# Designing a minibinder against adenylate kinase

The target is adenylate kinase from Betaproteobacteria.

Target sequence: MRVLVTGAAGSGTSTLGEALAQRWGVRFLEADAYFWLPTQPPFSAKREPAERKALLVQALEGHGSSVVAGSVIAWGPEIEDTFDLVVFLYVSTEVRLQRLKQREETLFGQANPAFLEWASQYDAGPPEGRSLAKHNAWLAARQCPVVRLVGDHPVTELLSRLVGPLSHTSFGMG

Starting binder: MQIEIDLDKITGDEISEAFQKFAEAFDEMPEYVGKGTTPEKKAEMREWIFALKELLAEAAESR

The predicted pose of the binder on its target:
Amino acid sequence: MRVLVTGAAGSGTSTLGEALAQRWGVRFLEADAYFWLPTQPPFSAKREPAERKALLVQALEGHGSSVVAGSVIAWGPEIEDTFDLVVFLYVSTEVRLQRLKQREETLFGQANPAFLEWASQYDAGPPEGRSLAKHNAWLAARQCPVVRLVGDHPVTELLSRLVGPLSHTSFGMG
Amino acid sequence: MQIEIDLDKITGDEISEAFQKFAEAFDEMPEYVGKGTTPEKKAEMREWIFALKELLAEAAESR
Repeated sequence: MRVLVTGAAGSGTSTLGEALAQRWGVRFLEADAYFWLPTQPPFSAKREPAERKALLVQALEGHGSSVVAGSVIAWGPEIEDTFDLVVFLYVSTEVRLQRLKQREETLFGQANPAFLEWASQYDAGPPEGRSLAKHNAWLAARQCPVVRLVGDHPVTELLSRLVGPLSHTSFGMG
Repeated sequence: MQIEIDLDKITGDEISEAFQKFAEAFDEMPEYVGKGTTPEKKAEMREWIFALKELLAEAAESR
């Protein structure tokens, strides 16, 4: 069983994905861990497309059931069509930007204005960019069940308190 | 097939009802089973859908 939890930056995909993986006793995987090379600072160098696909395929084949969090759009059908369930999170731009700003201030001491500006364009962006329209088109093309969770309710924050200090256990079970 | 749940306007009981309707619609899709989905995989998918429902209902009721 392979589950994807996806949505915009700041929508809570990793938090929900970790909670689901822990509740089901399965492996949790971050798509960004395969998309980016492990640099300092992080998110500075992209992994080659064929390599990120091969590594994620290997991770999925090497274990039983898994939850993947993040975006896999345009990774190719071997990844994009592998999921048995897709969960999509939609959170308002205002709330997503507040969450991203707080996270960046905690991790780096300040928020990157260019990153926040990029993140603010999700709802209004064109289908060809990183946008809600692109995610909706991708979701409509899925052959598996899709669950859309819409709203600013802090359900993912509440779930993180239920699974909090055991998140590394979810990785160890994968 | 898609379901949308408005987390700002729905209670734990409404979440459970929405997922029950979704599970019923899923069970009525025999072509989904015939397109590479085995009866065993379909049963496993229902259990995962149920587990997601229980998590969301628990979180919605804890506020």

Every structure and binding outcome here is a computed prediction, and none has been measured.

## Round 1

Problem: Is p.Ala59Leu predicted to bind more strongly or more weakly than the parent, the best design so far?

Solution: Neither; it binds equivalently in the model, so the parent stays. Binder Ala59, in the second helix, touches target Val155 and Leu159. Leucine keeps Leu159 and trades Val155 for Leu158 and Leu162. This hydrophobic patch apparently accepts extra bulk without rewarding it.

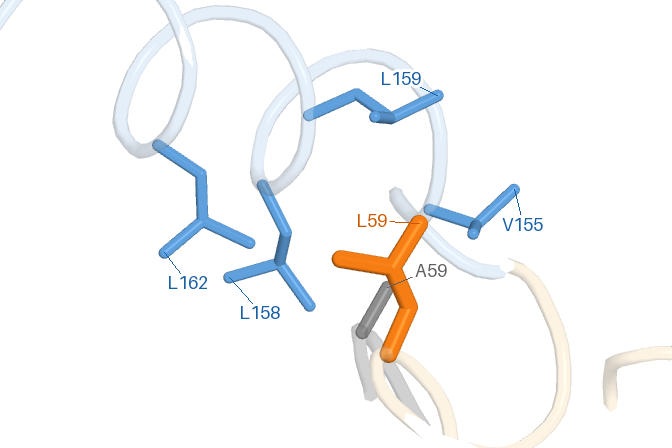
Binder p.Ala59Leu near target Val155, Leu158, Leu159 and Leu162, with the old side chain gray, the new one orange and target residues blue. In every panel, a dashed line is a polar contact in that particular model; the description keeps to bonds found in a majority of the models.

## Round 2

Problem: Should p.Gln2Leu + p.Glu58Trp go into affinity maturation?

Solution: Optional; predicted binding seems unaffected, and the parent stays. On the binder's strand, Leu2 keeps target Val146 and adds Arg148, but loses glutamine's hydrogen bond to the Leu139 backbone. In the second helix, Trp58 exchanges a salt bridge with target Arg23 for packing against Leu162. New packing may offset the lost polar bonds.

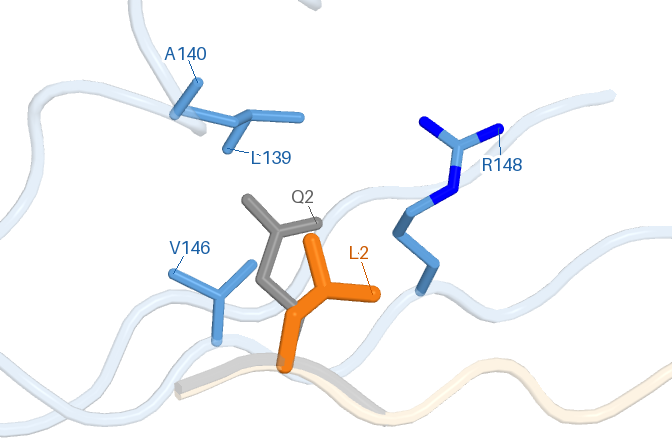
Binder p.Gln2Leu near target Leu139, Val146 and Arg148.

## Round 3

Problem: Tag the prediction for p.Glu4Phe + p.Ile5Ser: better, worse or tie.

Solution: Worse, by a wide margin; the pair is dropped. In the parent's strand, Glu4 forms a salt bridge with target Arg148, while Ile5 packs against Leu149 and makes backbone hydrogen bonds to Arg148 and Val150. The variant cannot be placed reliably on the target. Removing both a charge partner and a strand-favoring hydrophobic residue may undo this pairing of strands.

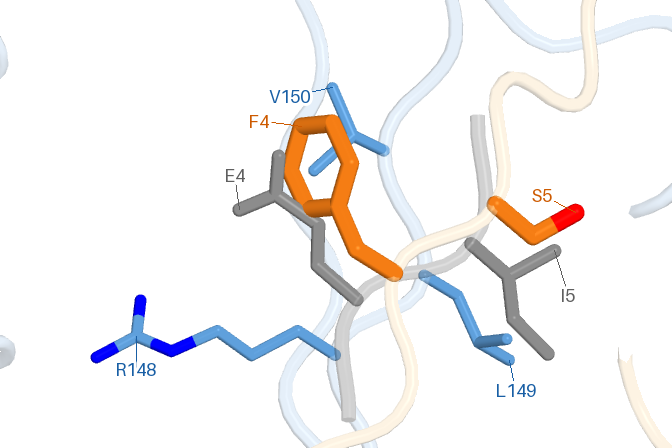
Binder p.Glu4Phe + p.Ile5Ser with target Arg148, Leu149 and Val150.

## Round 4

Problem: Would p.Ile5Val + p.Phe19Tyr + p.Met45Tyr hurt how the binder sticks?

Solution: Yes, it is predicted to hurt, so the parent stays. Val5 preserves isoleucine's contacts. In the first helix, Tyr19 loses phenylalanine's contact with target Val147, perhaps because a hydroxyl suits that nonpolar spot poorly. In the second, Tyr45 gains a hydrogen bond to target Asp84 but leaves Pro145, and binder Lys41 loses its salt bridge to Asp84. No single mutation can be blamed.

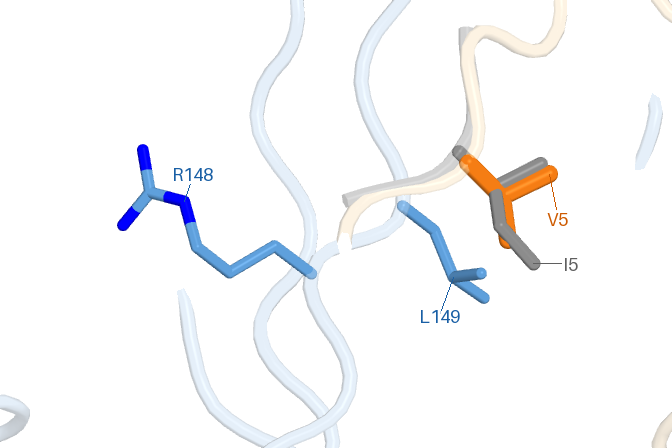
Binder p.Ile5Val beside target Arg148 and Leu149.

## Round 5

Problem: Which better describes p.Ile3Leu in the model: a stronger binder than the parent, or a weaker one?

Solution: A stronger one, as predicted, and it becomes the parent. This strand residue keeps its backbone hydrogen bonds to target Val146 and Arg148 but stops packing against Val147. Binder Gln2 also loses its bond to target Leu139, and binder Ile49 loosens from Leu85. The contacts do not explain the gain.

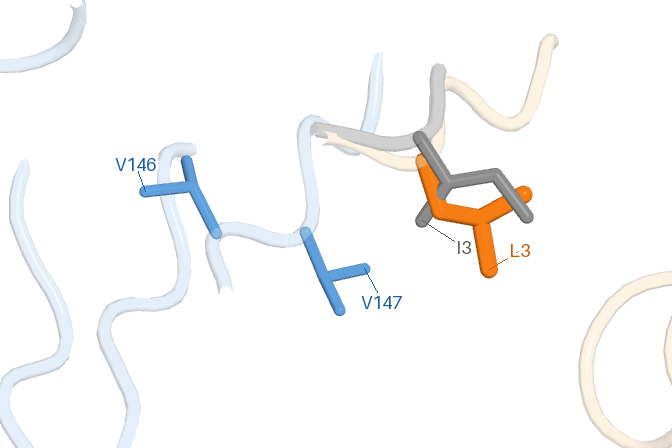
Binder p.Ile3Leu beside target Val146 and Val147.

## Round 6

Problem: Does p.Ala59Glu belong in affinity maturation?

Solution: No; it seems to undermine predicted binding. Glutamate leaves target Leu159, touches Leu158 and hydrogen-bonds to His153. Meanwhile binder Leu55 loses target Leu20 and Arg23. In this parent, a charge beside the leucine patch may unsettle the helix more than the new bond repays.

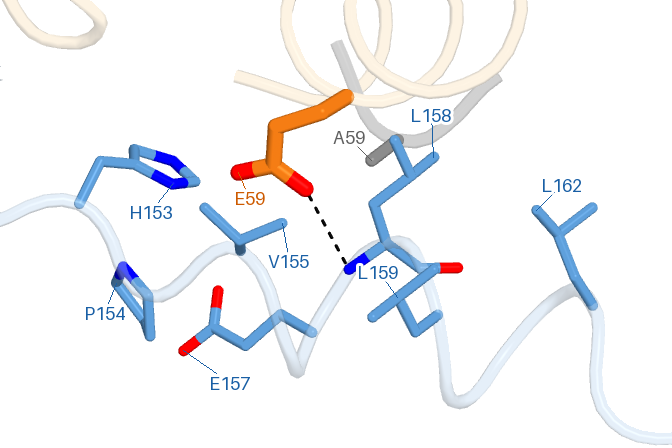
Binder p.Ala59Glu near target His153, Leu158 and Leu159.

## Round 7

Problem: Label p.Met45Ile + p.Trp48Tyr + p.Ile49Leu as better, worse or tie.

Solution: Better, by prediction; this is the new parent. All three lie in the second helix. Ile45 retains target Met1, Asp84 and Pro145. Tyr48 keeps Met1, Val3 and Trp24, gives up Val26, and turns a packing contact with Ser65 into a hydrogen bond. Leu49 rests against Leu85, which isoleucine only grazes. The hydroxyl and the closer fit may both help, but neither is tested alone.

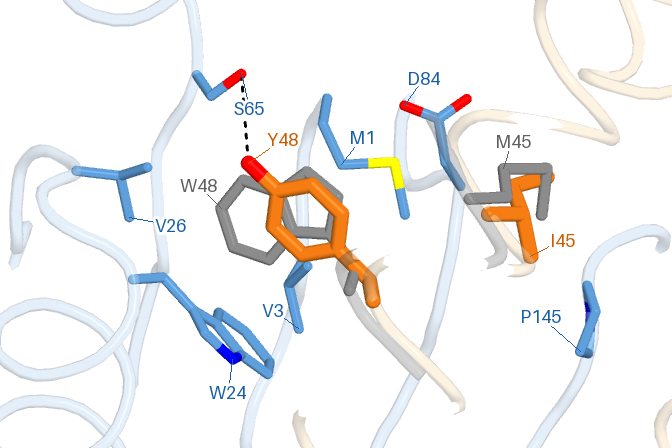
Binder p.Met45Ile + p.Trp48Tyr near target Met1, Val3, Trp24, Ser65, Asp84 and Pro145.

## Round 8

Problem: Would p.Glu4Asp + p.Leu7Tyr + p.Arg63Ser weaken the binder's hold?

Solution: Yes, it is predicted to, and the set is dropped. The shorter Asp4 keeps the salt bridge to target Arg148 but no longer reaches Val150. In the loop after the strand, Tyr7 keeps leucine's contacts and adds hydrogen bonds to the backbone of target Gly151 and His153. Terminal Ser63 loses arginine's packing against His153. The shortened side chains may cost more than tyrosine adds, or its ring may fit awkwardly.

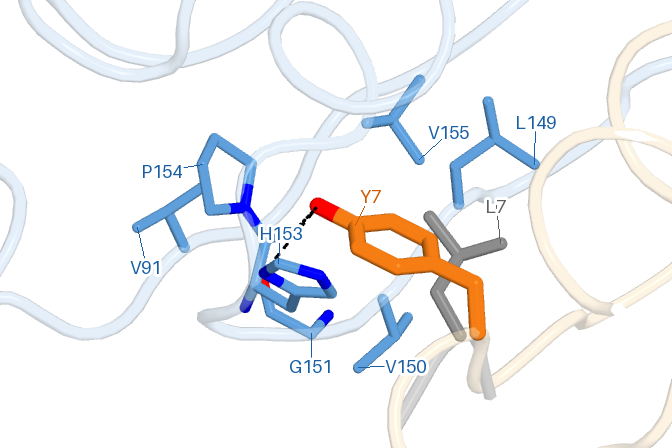
Binder p.Leu7Tyr near target Leu149, Val150, Gly151, His153 and Val155.

## Round 9

Problem: Is p.Leu55Phe expected to be a stronger or a weaker binder than the parent?

Solution: Neither; predicted binding is equivalent, and the parent stays. Binder Leu55, in the second helix, touches target Arg23 and Leu159. The larger ring also reaches Leu16 and Leu20, but binder Leu7 and Asp8 lose packing with target Val155 and Asp152. These changes may cancel.

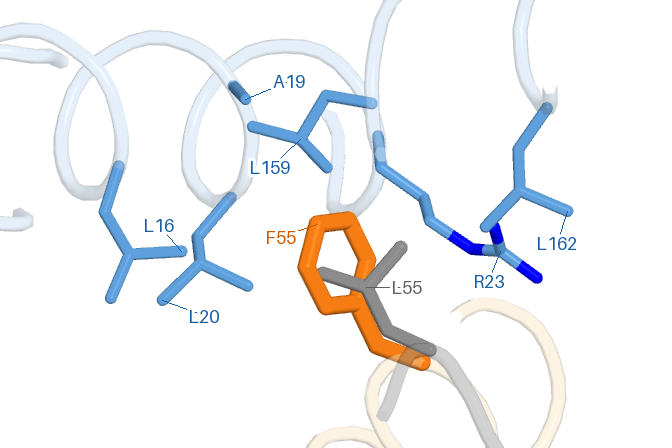
Binder p.Leu55Phe near target Leu16, Leu20, Arg23 and Leu159.

## Round 10

Problem: Should p.Glu4Pro + p.Phe19Trp be taken into affinity maturation?

Solution: No; the pair appears to reduce predicted binding. Pro4 loses the salt bridge to target Arg148 and the packing on Val150, and proline generally fits strands poorly. Trp19 loses target Val147, as tyrosine does in round 4, suggesting little room beyond phenylalanine's ring. Either mutation could be responsible.

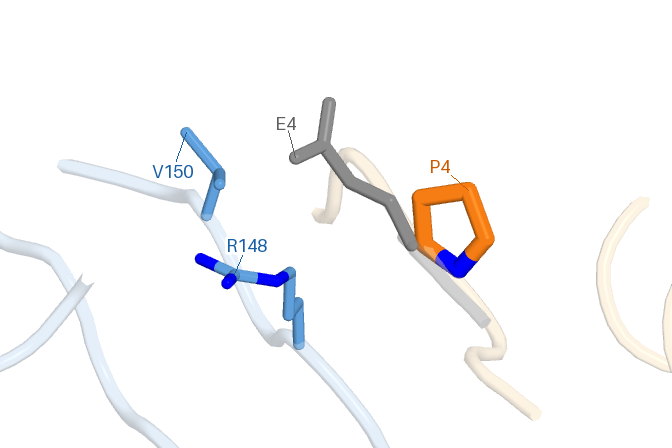
Binder p.Glu4Pro beside target Arg148 and Val150.

## Round 11

Problem: Which tag fits p.Thr37Leu: better, worse or tie?

Solution: A predicted tie, so the parent stays. Neither threonine nor leucine at this binder loop position makes lasting contact with the target, which probably explains why added hydrophobicity gains nothing.

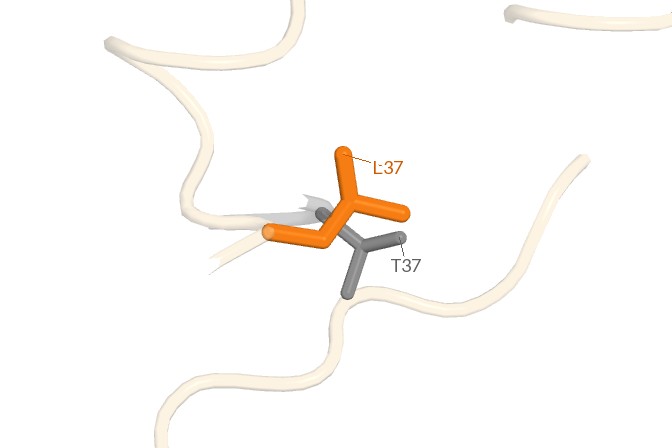
Binder p.Thr37Leu, with no target residue close enough to draw.

## Round 12

Problem: Would p.Leu7Lys + p.Lys41His hurt binding?

Solution: Yes, the model expects harm, and the pair is dropped. Lys7 keeps leucine's contacts and adds a hydrogen bond to the target's Gly151 backbone, but brings a charge near hydrophobic Leu149 and Val155. In the second helix, His41 replaces the salt bridge to target Asp84 with a hydrogen bond. Binder Tyr48 also loses its bond to target Ser65. Any of these could contribute.

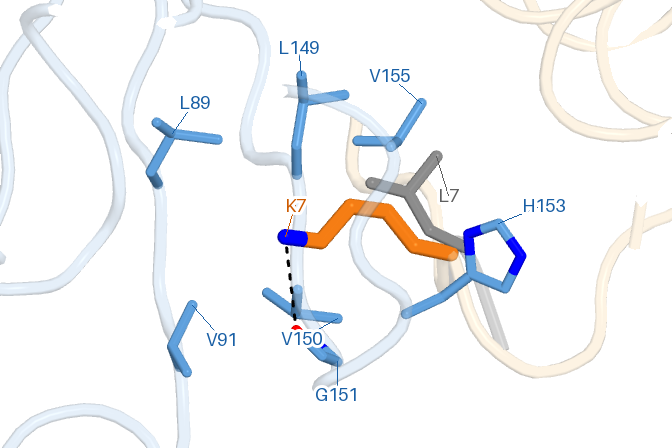
Binder p.Leu7Lys near target Leu149, Val150, Gly151 and Val155.

## Round 13

Problem: Does p.Ile45Val make a stronger binder than the parent, or a weaker one?

Solution: Neither; the two are predicted to bind alike, and Ile45 stays. Valine still reaches target Met1, Asp84 and Pro145, so a smaller branched side chain seems sufficient here.

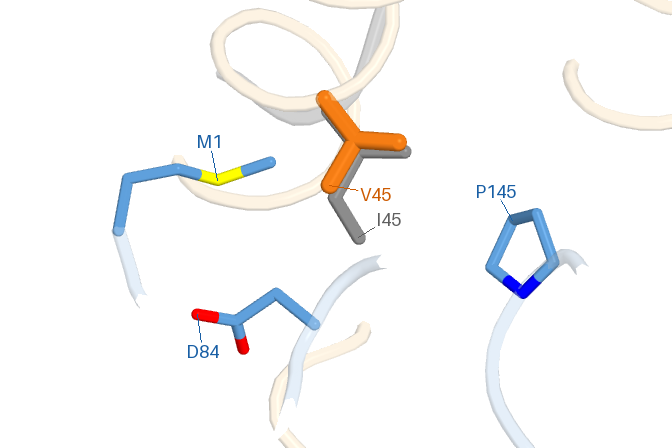
Binder p.Ile45Val near target Met1, Asp84 and Pro145.

## Round 14

Problem: Should p.Ala51Met + p.Leu55Phe go into affinity maturation?

Solution: Yes; it seems to boost predicted binding and becomes the parent. Met51, a helical turn from position 55, touches target Trp24 as alanine does, but with a longer, flexible side chain. Phe55 keeps target Arg23 and Leu159 and adds Leu16, Ala19, Leu20 and Leu162. Because p.Leu55Phe alone ties on the same parent in round 9, Met51 appears to matter, either by itself or by helping seat the ring.

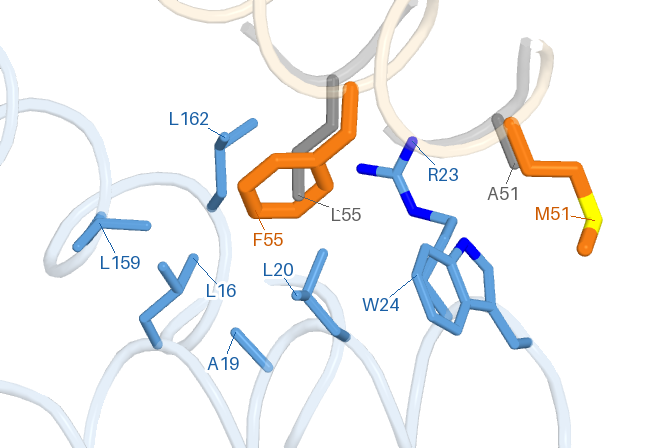
Binder p.Ala51Met + p.Leu55Phe near target Leu16, Ala19, Leu20, Arg23, Trp24, Leu159 and Leu162.

## Round 15

Problem: Tag p.Ala59Glu + p.Ala60Val as better, worse or tie.

Solution: Tie, in the prediction; the parent stays. Glu59 trades target Leu158 for Val155 and a backbone hydrogen bond with His153. Val60 only brushes His153, where alanine has no stable contact. Unlike in round 6, glutamate is tolerated, so its cost apparently depends on the surrounding binder residues.

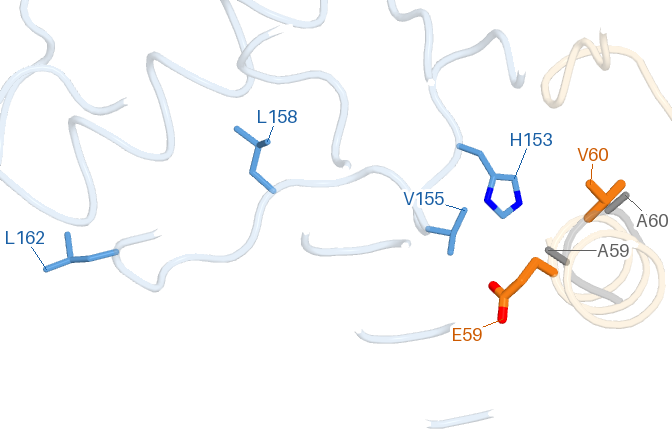
Binder p.Ala59Glu + p.Ala60Val near target His153, Val155 and Leu158.

## Round 16

Problem: Would p.Leu7Ile hurt how the binder sticks?

Solution: No, the model suggests no real effect, and Leu7 stays. Isoleucine keeps target Leu149 and the backbone hydrogen bond to Val150, adding Gly151 and Val155, while binder Phe55 loses target Leu162. This loop position seems to accept either aliphatic shape.

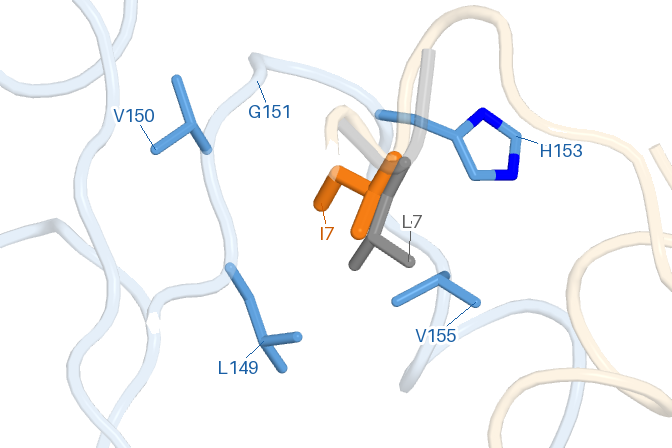
Binder p.Leu7Ile near target Leu149, Val150, Gly151 and Val155.

## Round 17

Problem: Which better describes p.Lys9Thr + p.Ile15Val + p.Ser62Ala: stronger than the parent, or weaker?

Solution: Neither; predicted binding is level, and the parent stays. Binder positions 9, in a loop, and 15, in the first helix, have no lasting target contact before or after. Near the second helix's end, Ala62 packs against target Leu162 in place of serine's backbone hydrogen bond with Arg161, apparently an even trade.

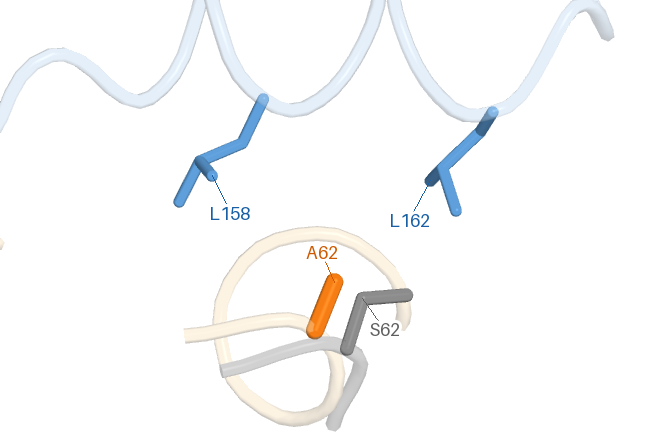
Binder p.Ser62Ala near target Leu158 and Leu162.

## Round 18

Problem: Should p.Glu4Ala + p.Lys41Glu + p.Ala59Pro enter affinity maturation?

Solution: No; it seems to undermine predicted binding severely. Ala4 loses the salt bridge to target Arg148. Glu41 loses the one to target Asp84, whose charge it now shares. Pro59 loses target Leu158 and may distort the helix. Each is a plausible cause, but none is isolated.

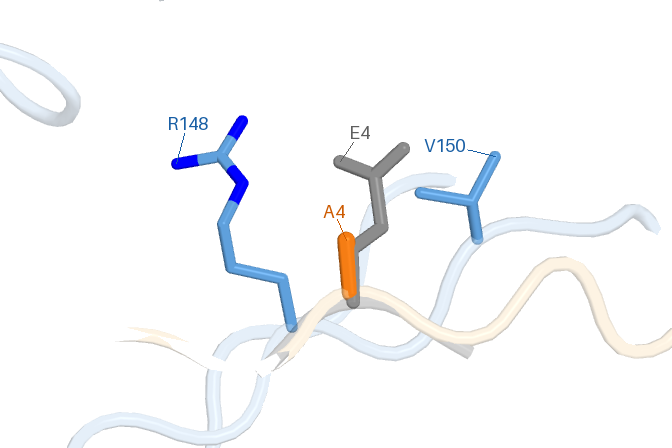
Binder p.Glu4Ala beside target Arg148 and Val150.

## The resulting design

The best design carries p.Ile3Leu + p.Met45Ile + p.Trp48Tyr + p.Ile49Leu + p.Ala51Met + p.Leu55Phe, from rounds 5, 7 and 14. It is predicted to bind far better than the start, with a confidently modelled interface.

Final binder: MQLEIDLDKITGDEISEAFQKFAEAFDEMPEYVGKGTTPEKKAEIREYLFMLKEFLAEAAESR

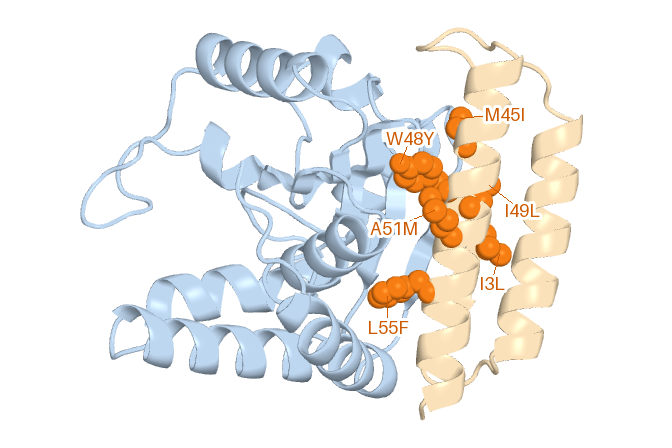
The final complex, with the target pale blue, the binder pale orange and side chains that differ from the start as orange spheres.

## What this target wants

The predictions favor a binder strand that pairs with target Val146 to Val150, with Leu3, Glu4 facing target Arg148, and aliphatic residues at 5 and 7 against target Leu149. Binder Phe19, Phe22 and Phe26 cover target Val147 and Pro145.

Along the second helix, they favor Lys41 opposite target Asp84, isoleucine or valine at 45, and Tyr48 bonding to target Ser65. Hydrophobic residues continue the face: Leu49 on target Leu85, Met51 and Leu52 on Trp24, and Phe55 among Leu16, Leu20, Leu159 and Leu162. Alanine suffices at 59.

The predictions argue against replacing Glu4 or Lys41, enlarging Phe19, or placing serine at 5, tyrosine or lysine at 7, or proline at 59, although all of these appear only alongside other mutations. Glutamate at 59 is neutral at best, and extra contacts alone do not reliably improve predicted binding.